Interviewer: The target is an acyl-CoA thioesterase from the Terrabacteria group: MEMEKRKVSDSIVETVHMVRPQHLNASDRLFGGALMQWIDEVAGMVAKRHTRRNVITASVDSLSFLRGAYVKDTVVIIGKVTYVGNTSMEVKVDTYVEALSGERTPINHAYFTMVALDKNDRPVRVPRLELETEEEKEEWDKGEKRRELRMMRKEEGL

The starting nanobody, numbered sequentially along its chain, is: EVQLQASGGGFVQPGGSLRLSCAASGYAFFYIVRGWFRQAPGKEREFVSAIYLGSSGNTYYADSVKGRFTISRDNSKNTVYLQMNSLRAEDTATYYCAPSNNLLIYGDPDAYDYWGQGTQVTVSS

Where do they meet?

Designer: The site spans the target's T57–V60 strand, the helix bearing M36 and D40, and the loop around F65. Every structure and outcome here is computed, not measured.

Interviewer: What happens to binding with L104I, in the binder's CDR3?

Designer: It's predicted to stay roughly unchanged. Isoleucine, similarly sized and hydrophobic, rests against target A58 as leucine does, though binder F29 loses touch with target F65.

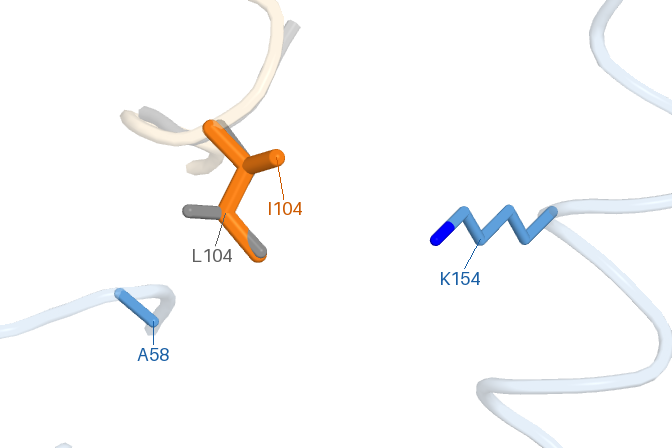
L104I near target A58 and K154, with the old side chain gray, the new one orange and target residues blue. In every panel, a dashed line is a polar contact in that particular model; some don't hold up in repeat predictions, and the text doesn't count them.

Interviewer: Is binding impaired by S55P, in CDR2?

Designer: No, predicted binding is preserved. Serine hydrogen-bonds to target D40 through backbone and side chain, and proline can donate neither bond. The variant's pose is uncertain, so the tolerance goes unexplained.

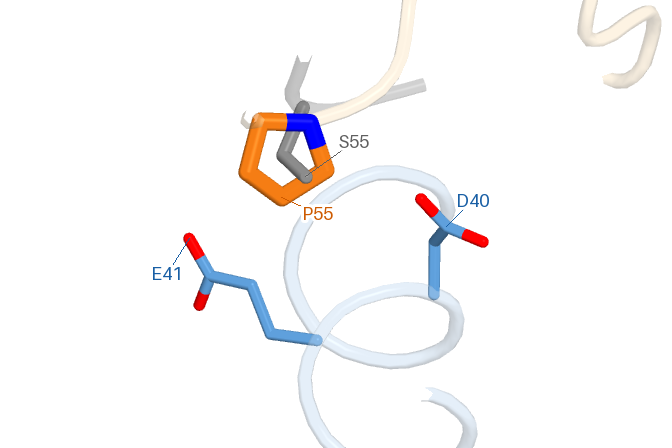
S55P near target D40 and E41.

Interviewer: I only have budget for variants that improve binding. Does L103F/L104G/D108P, in CDR3, qualify?

Designer: It doesn't; predicted binding goes down. Originally, L103 pairs backbones with target A58, L104 leans on that alanine, and D108 grazes target G157. No reliable pose emerges, and no single mutation can be blamed.

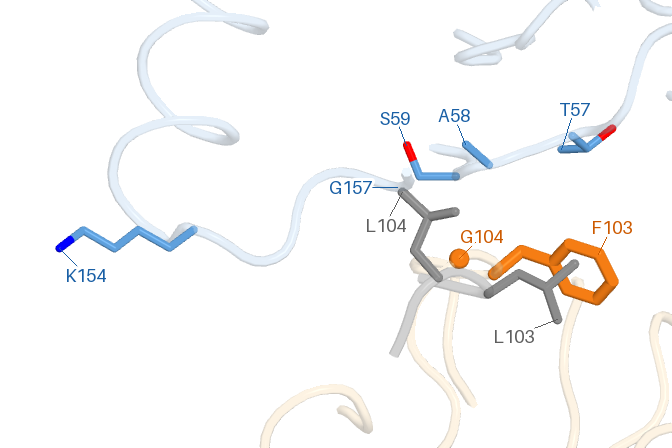
L103F and L104G near target T57, A58 and S59.

Interviewer: What does L104H do?

Designer: Predicted binding gets weaker, with no trustworthy pose. Polar histidine may be a poor substitute for leucine against target A58's methyl group.

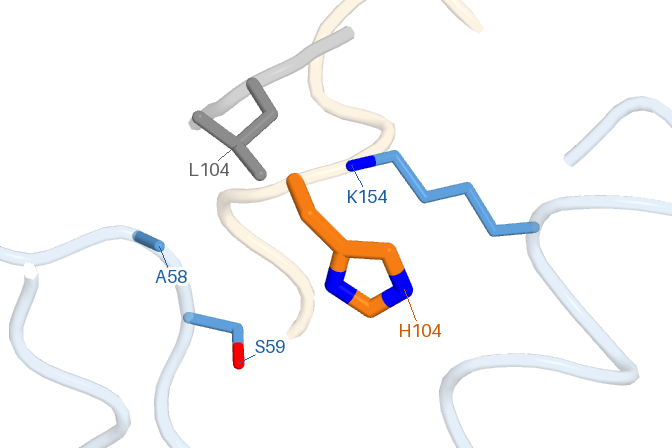
L104H near target A58, S59 and K154.

Interviewer: Does N101V, in CDR3, impair binding?

Designer: Yes, according to the prediction. Asparagine nestles against target V60, with a hydrogen bond between their backbones. Valine's branching might disturb that arrangement, but its placement is unresolved.

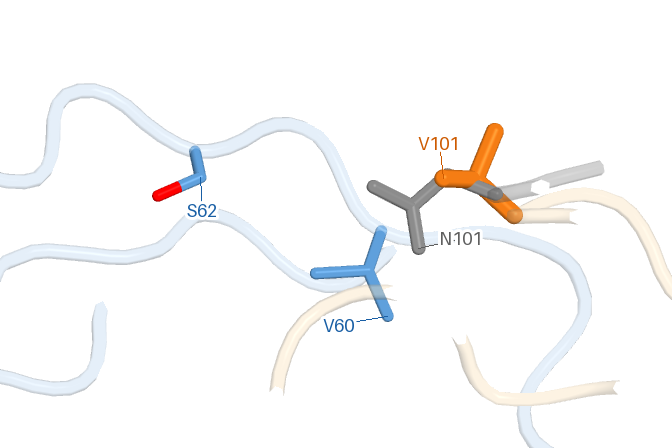
N101V near target V60 and S62.

Interviewer: Does Y52W, in CDR2, earn a place in my budget?

Designer: No, expected binding drops. Tyrosine hydrogen-bonds to target D40 and T57 and lies against T57. Tryptophan may be too bulky there, though there's no dependable pose to check.

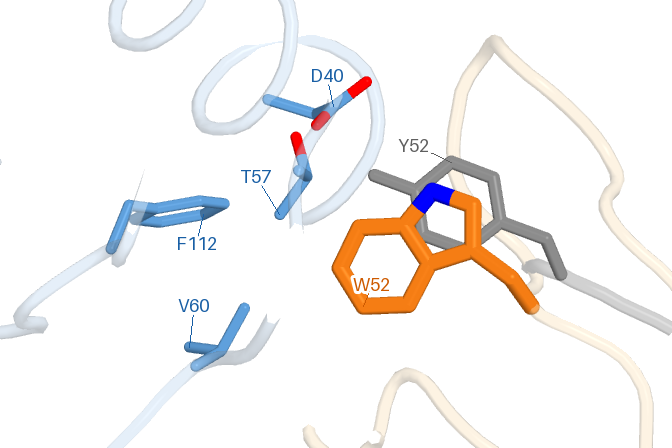
Y52W near target D40, T57 and F112.

Interviewer: What happens with I105R, in CDR3?

Designer: Predicted binding improves, so this becomes the parent sequence, the one we build on and compare with. Neither isoleucine nor arginine holds a steady target contact, so contacts don't explain the gain.

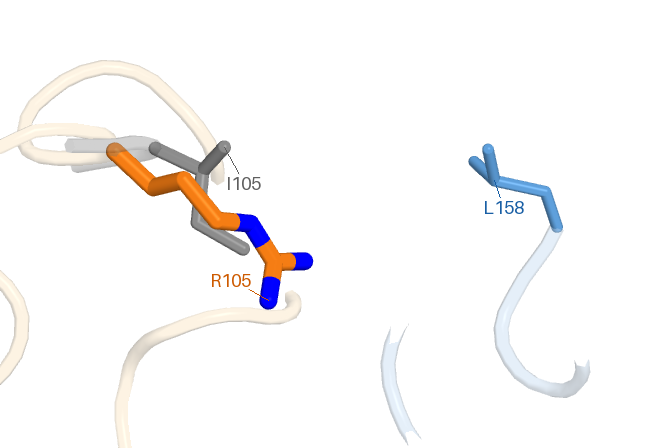
I105R near target L158.

Interviewer: Is binding impaired by L103V?

Designer: Not at all; it's predicted to be greatly enhanced, and the parent sequence takes it up. Valine keeps leucine's packing and backbone bond with target A58 and also contacts T57. Binder L104 gains its own backbone bond to A58. Valine favors extended backbones, so it plausibly helps CDR3 lie along the target strand. Elsewhere, binder F30 and S55 pick up target N108 and E41 respectively, while binder I32 leaves target S59.

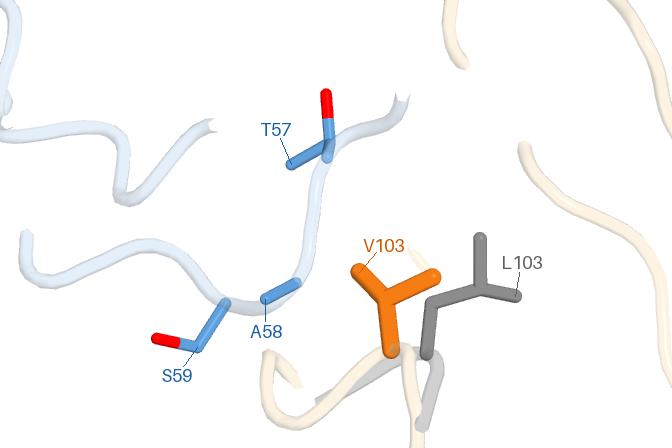
L103V near target T57, A58 and S59.

Interviewer: Is F30I/N102G/R105N worth funding?

Designer: No, predicted binding falls sharply. In CDR1, F30 sits against target L35, M36 and N108, whereas isoleucine only brushes M36, S62 and L63. Binder position 102 skims the target strand either way, and 105 still has no steady partner. Losing the ring may matter, but so may losing the helpful arginine.

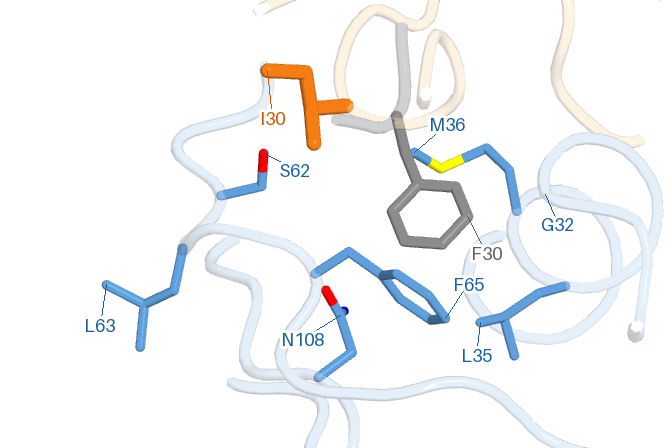
F30I near target L35, M36 and N108.

Interviewer: What about F30V/G54H/L104F?

Designer: Modelled binding gets much weaker, and the pose is unclear. This shrinks binder F30, adds bulk where G54 skirts target Q37 and D40, and puts a ring beside target A58. Any of these could contribute.

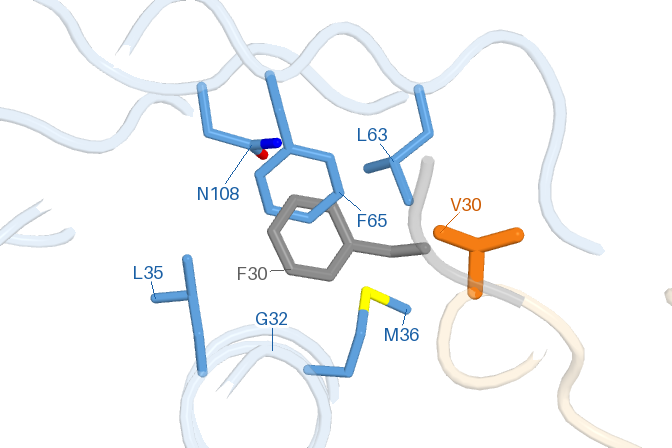
F30V near target L35, M36 and N108.

Interviewer: Does V103R hurt?

Designer: Yes, predicted binding is impaired. Arginine retains the backbone bond to target A58 and hydrogen-bonds to T57's backbone, but loses valine's packing on both. Compact packing seems worth more here than an extra polar bond.

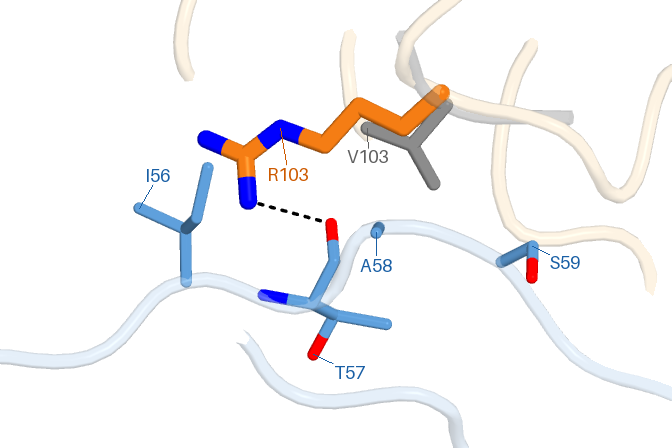
V103R near target T57 and A58.

Interviewer: Would L104Y qualify for funding?

Designer: It wouldn't; computed binding declines. Tyrosine touches target I56 as well as A58, but leucine's backbone bond to A58 disappears. The ring may pull the backbones out of alignment.

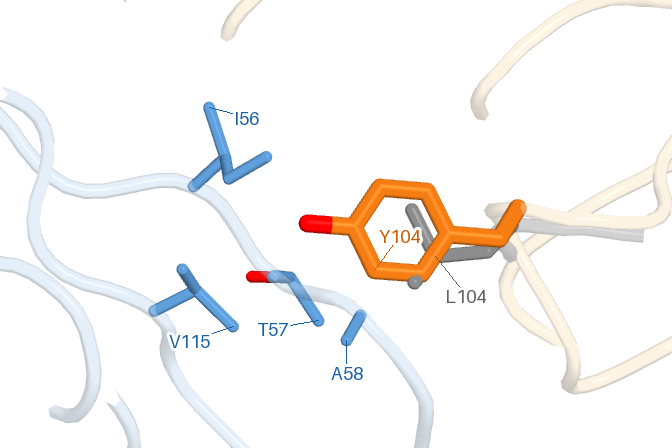
L104Y near target I56 and A58.

Interviewer: What happens if we go with Y52K?

Designer: Binding is predicted to weaken. Lysine forms a salt bridge with target D40, but gives up tyrosine's hydrogen bond to T57 and its packing on both residues. Binder F30 also loses target M36 and N108. Charge pairing apparently can't replace the ring.

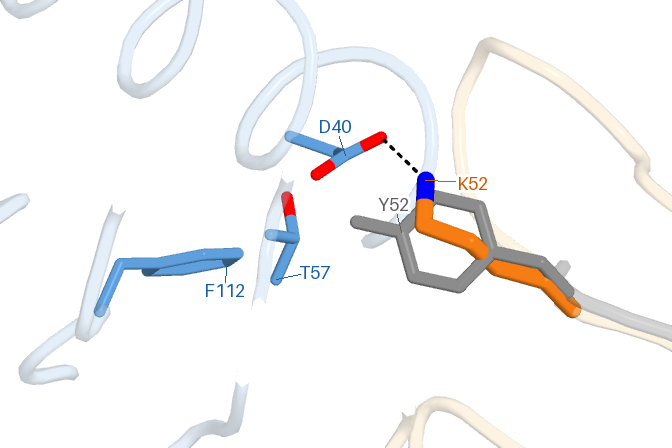
Y52K near target D40 and T57.

Interviewer: Is binding impaired by F29Q/N101W/L104T?

Designer: Yes, severely, in the prediction. Binder F29 only grazes target S64, while glutamine hydrogen-bonds to G32's backbone. Tryptophan keeps asparagine's hold on target V60 and adds S62 and L63. But threonine lacks leucine's backbone bond to target A58, and binder I32 loses target M36. Those losses may outweigh the additions, though the mutations can't be separated.

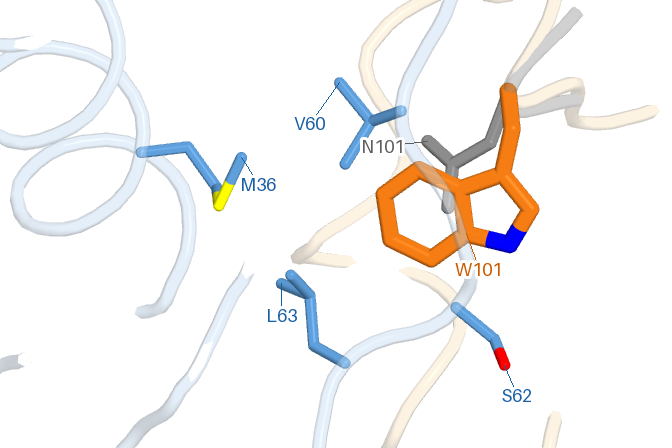
N101W near target V60, S62 and L63.

Interviewer: Does Y27Q/Y31F/Y52F make the budget?

Designer: It does; predicted binding goes up, and all three join the parent sequence. In CDR1, position 27 has no steady contact before or after, and 31 just brushes target M36 either way. F52 still lies against target D40 and T57 without tyrosine's hydrogen bonds, suggesting the hydroxyl is dispensable. Binder F30 trades target M36 and N108 for S64. The credit belongs to the set.

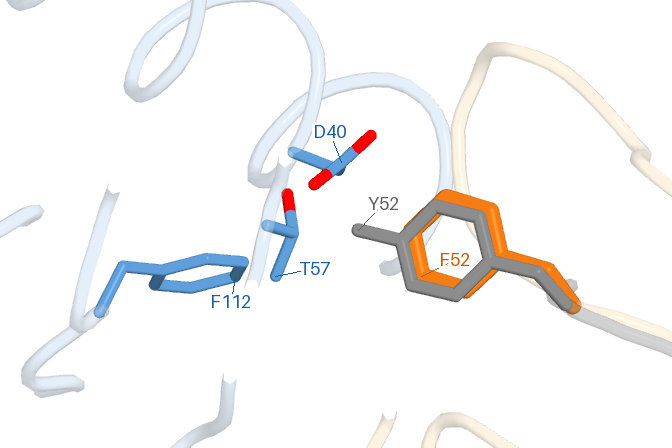
Y52F near target D40, T57 and F112.

Interviewer: What does G54R/N102L/L104S do?

Designer: Predicted binding weakens greatly, with no credible pose. Larger residues replace G54, which skirts target Q37 and D40, and N102, which skims target A58 and S59, while small, polar serine replaces leucine against A58. Crowding or lost packing could be responsible.

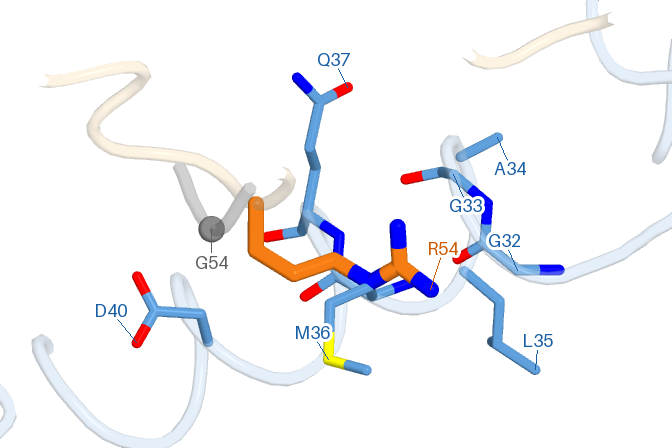
G54R, laid onto the earlier design's pose, near target Q37 and D40.

Interviewer: Is V103R harmful in this parent sequence?

Designer: Yes, predicted binding drops again. Arginine bonds to the backbones of target T57 and A58 and this time retains packing on A58, though not T57. Binder L104 loses its backbone bond to A58, and binder I32 loses target D40 and F112. The long side chain seems to unsettle the surrounding interface.

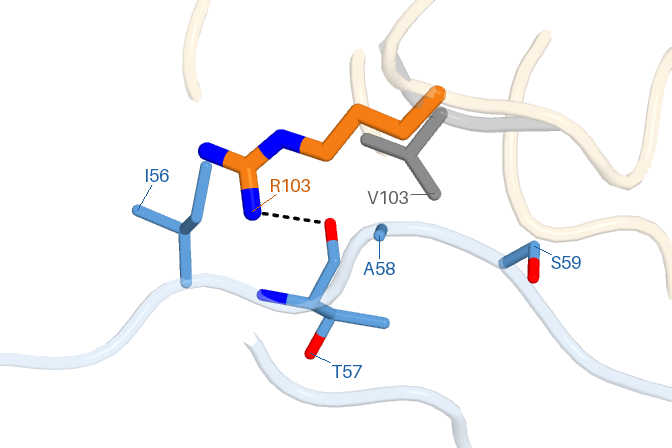
V103R near target T57 and A58.

Interviewer: Should I spend anything on G57A, in CDR2?

Designer: No, predicted binding is flat, so the parent sequence stays. Neither glycine nor alanine contacts the target steadily, though nearby binder S55 gains packing on target D40.

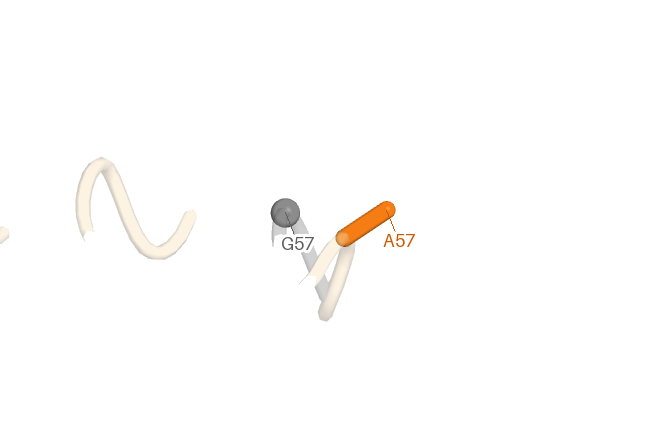
G57A, with no target residue close enough to be drawn.

Interviewer: Which design comes out best overall?

Designer: The one carrying Y27Q/Y31F/Y52F/L103V/I105R. It's predicted to bind far better than the start, with a confidently modelled interface: EVQLQASGGGFVQPGGSLRLSCAASGQAFFFIVRGWFRQAPGKEREFVSAIFLGSSGNTYYADSVKGRFTISRDNSKNTVYLQMNSLRAEDTATYYCAPSNNVLRYGDPDAYDYWGQGTQVTVSS

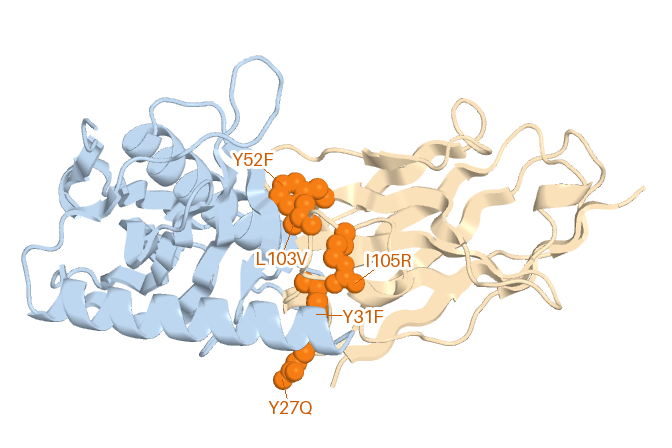
The final complex, with the target pale blue, the binder pale orange and side chains that differ from the start as orange spheres.

Interviewer: So what does this target want from a binder?

Designer: The predictions favor a CDR3 that pairs backbones with the target strand: binder N101 with V60, and binder V103 and L104 with A58. They prefer compact valine at 103 and an aliphatic side chain at 104, where isoleucine matches leucine in the starting design. Arginine at 105 helps for reasons the contacts don't reveal.

Beside the target's helix, they favor a single aromatic ring at binder 52, against D40 and T57. Binder S55 hydrogen-bonds to D40 but appears replaceable. In CDR1, the best design sets hydrophobic I32 against target M36, D40, V60 and F112, and F30 against target L63–F65, though neither is tested alone.

They disfavor valine at binder 101, arginine at 103, histidine or tyrosine at 104, and tryptophan or lysine at 52. Shrinking F30 or enlarging G54 also looks risky, but that evidence comes only from combined mutations.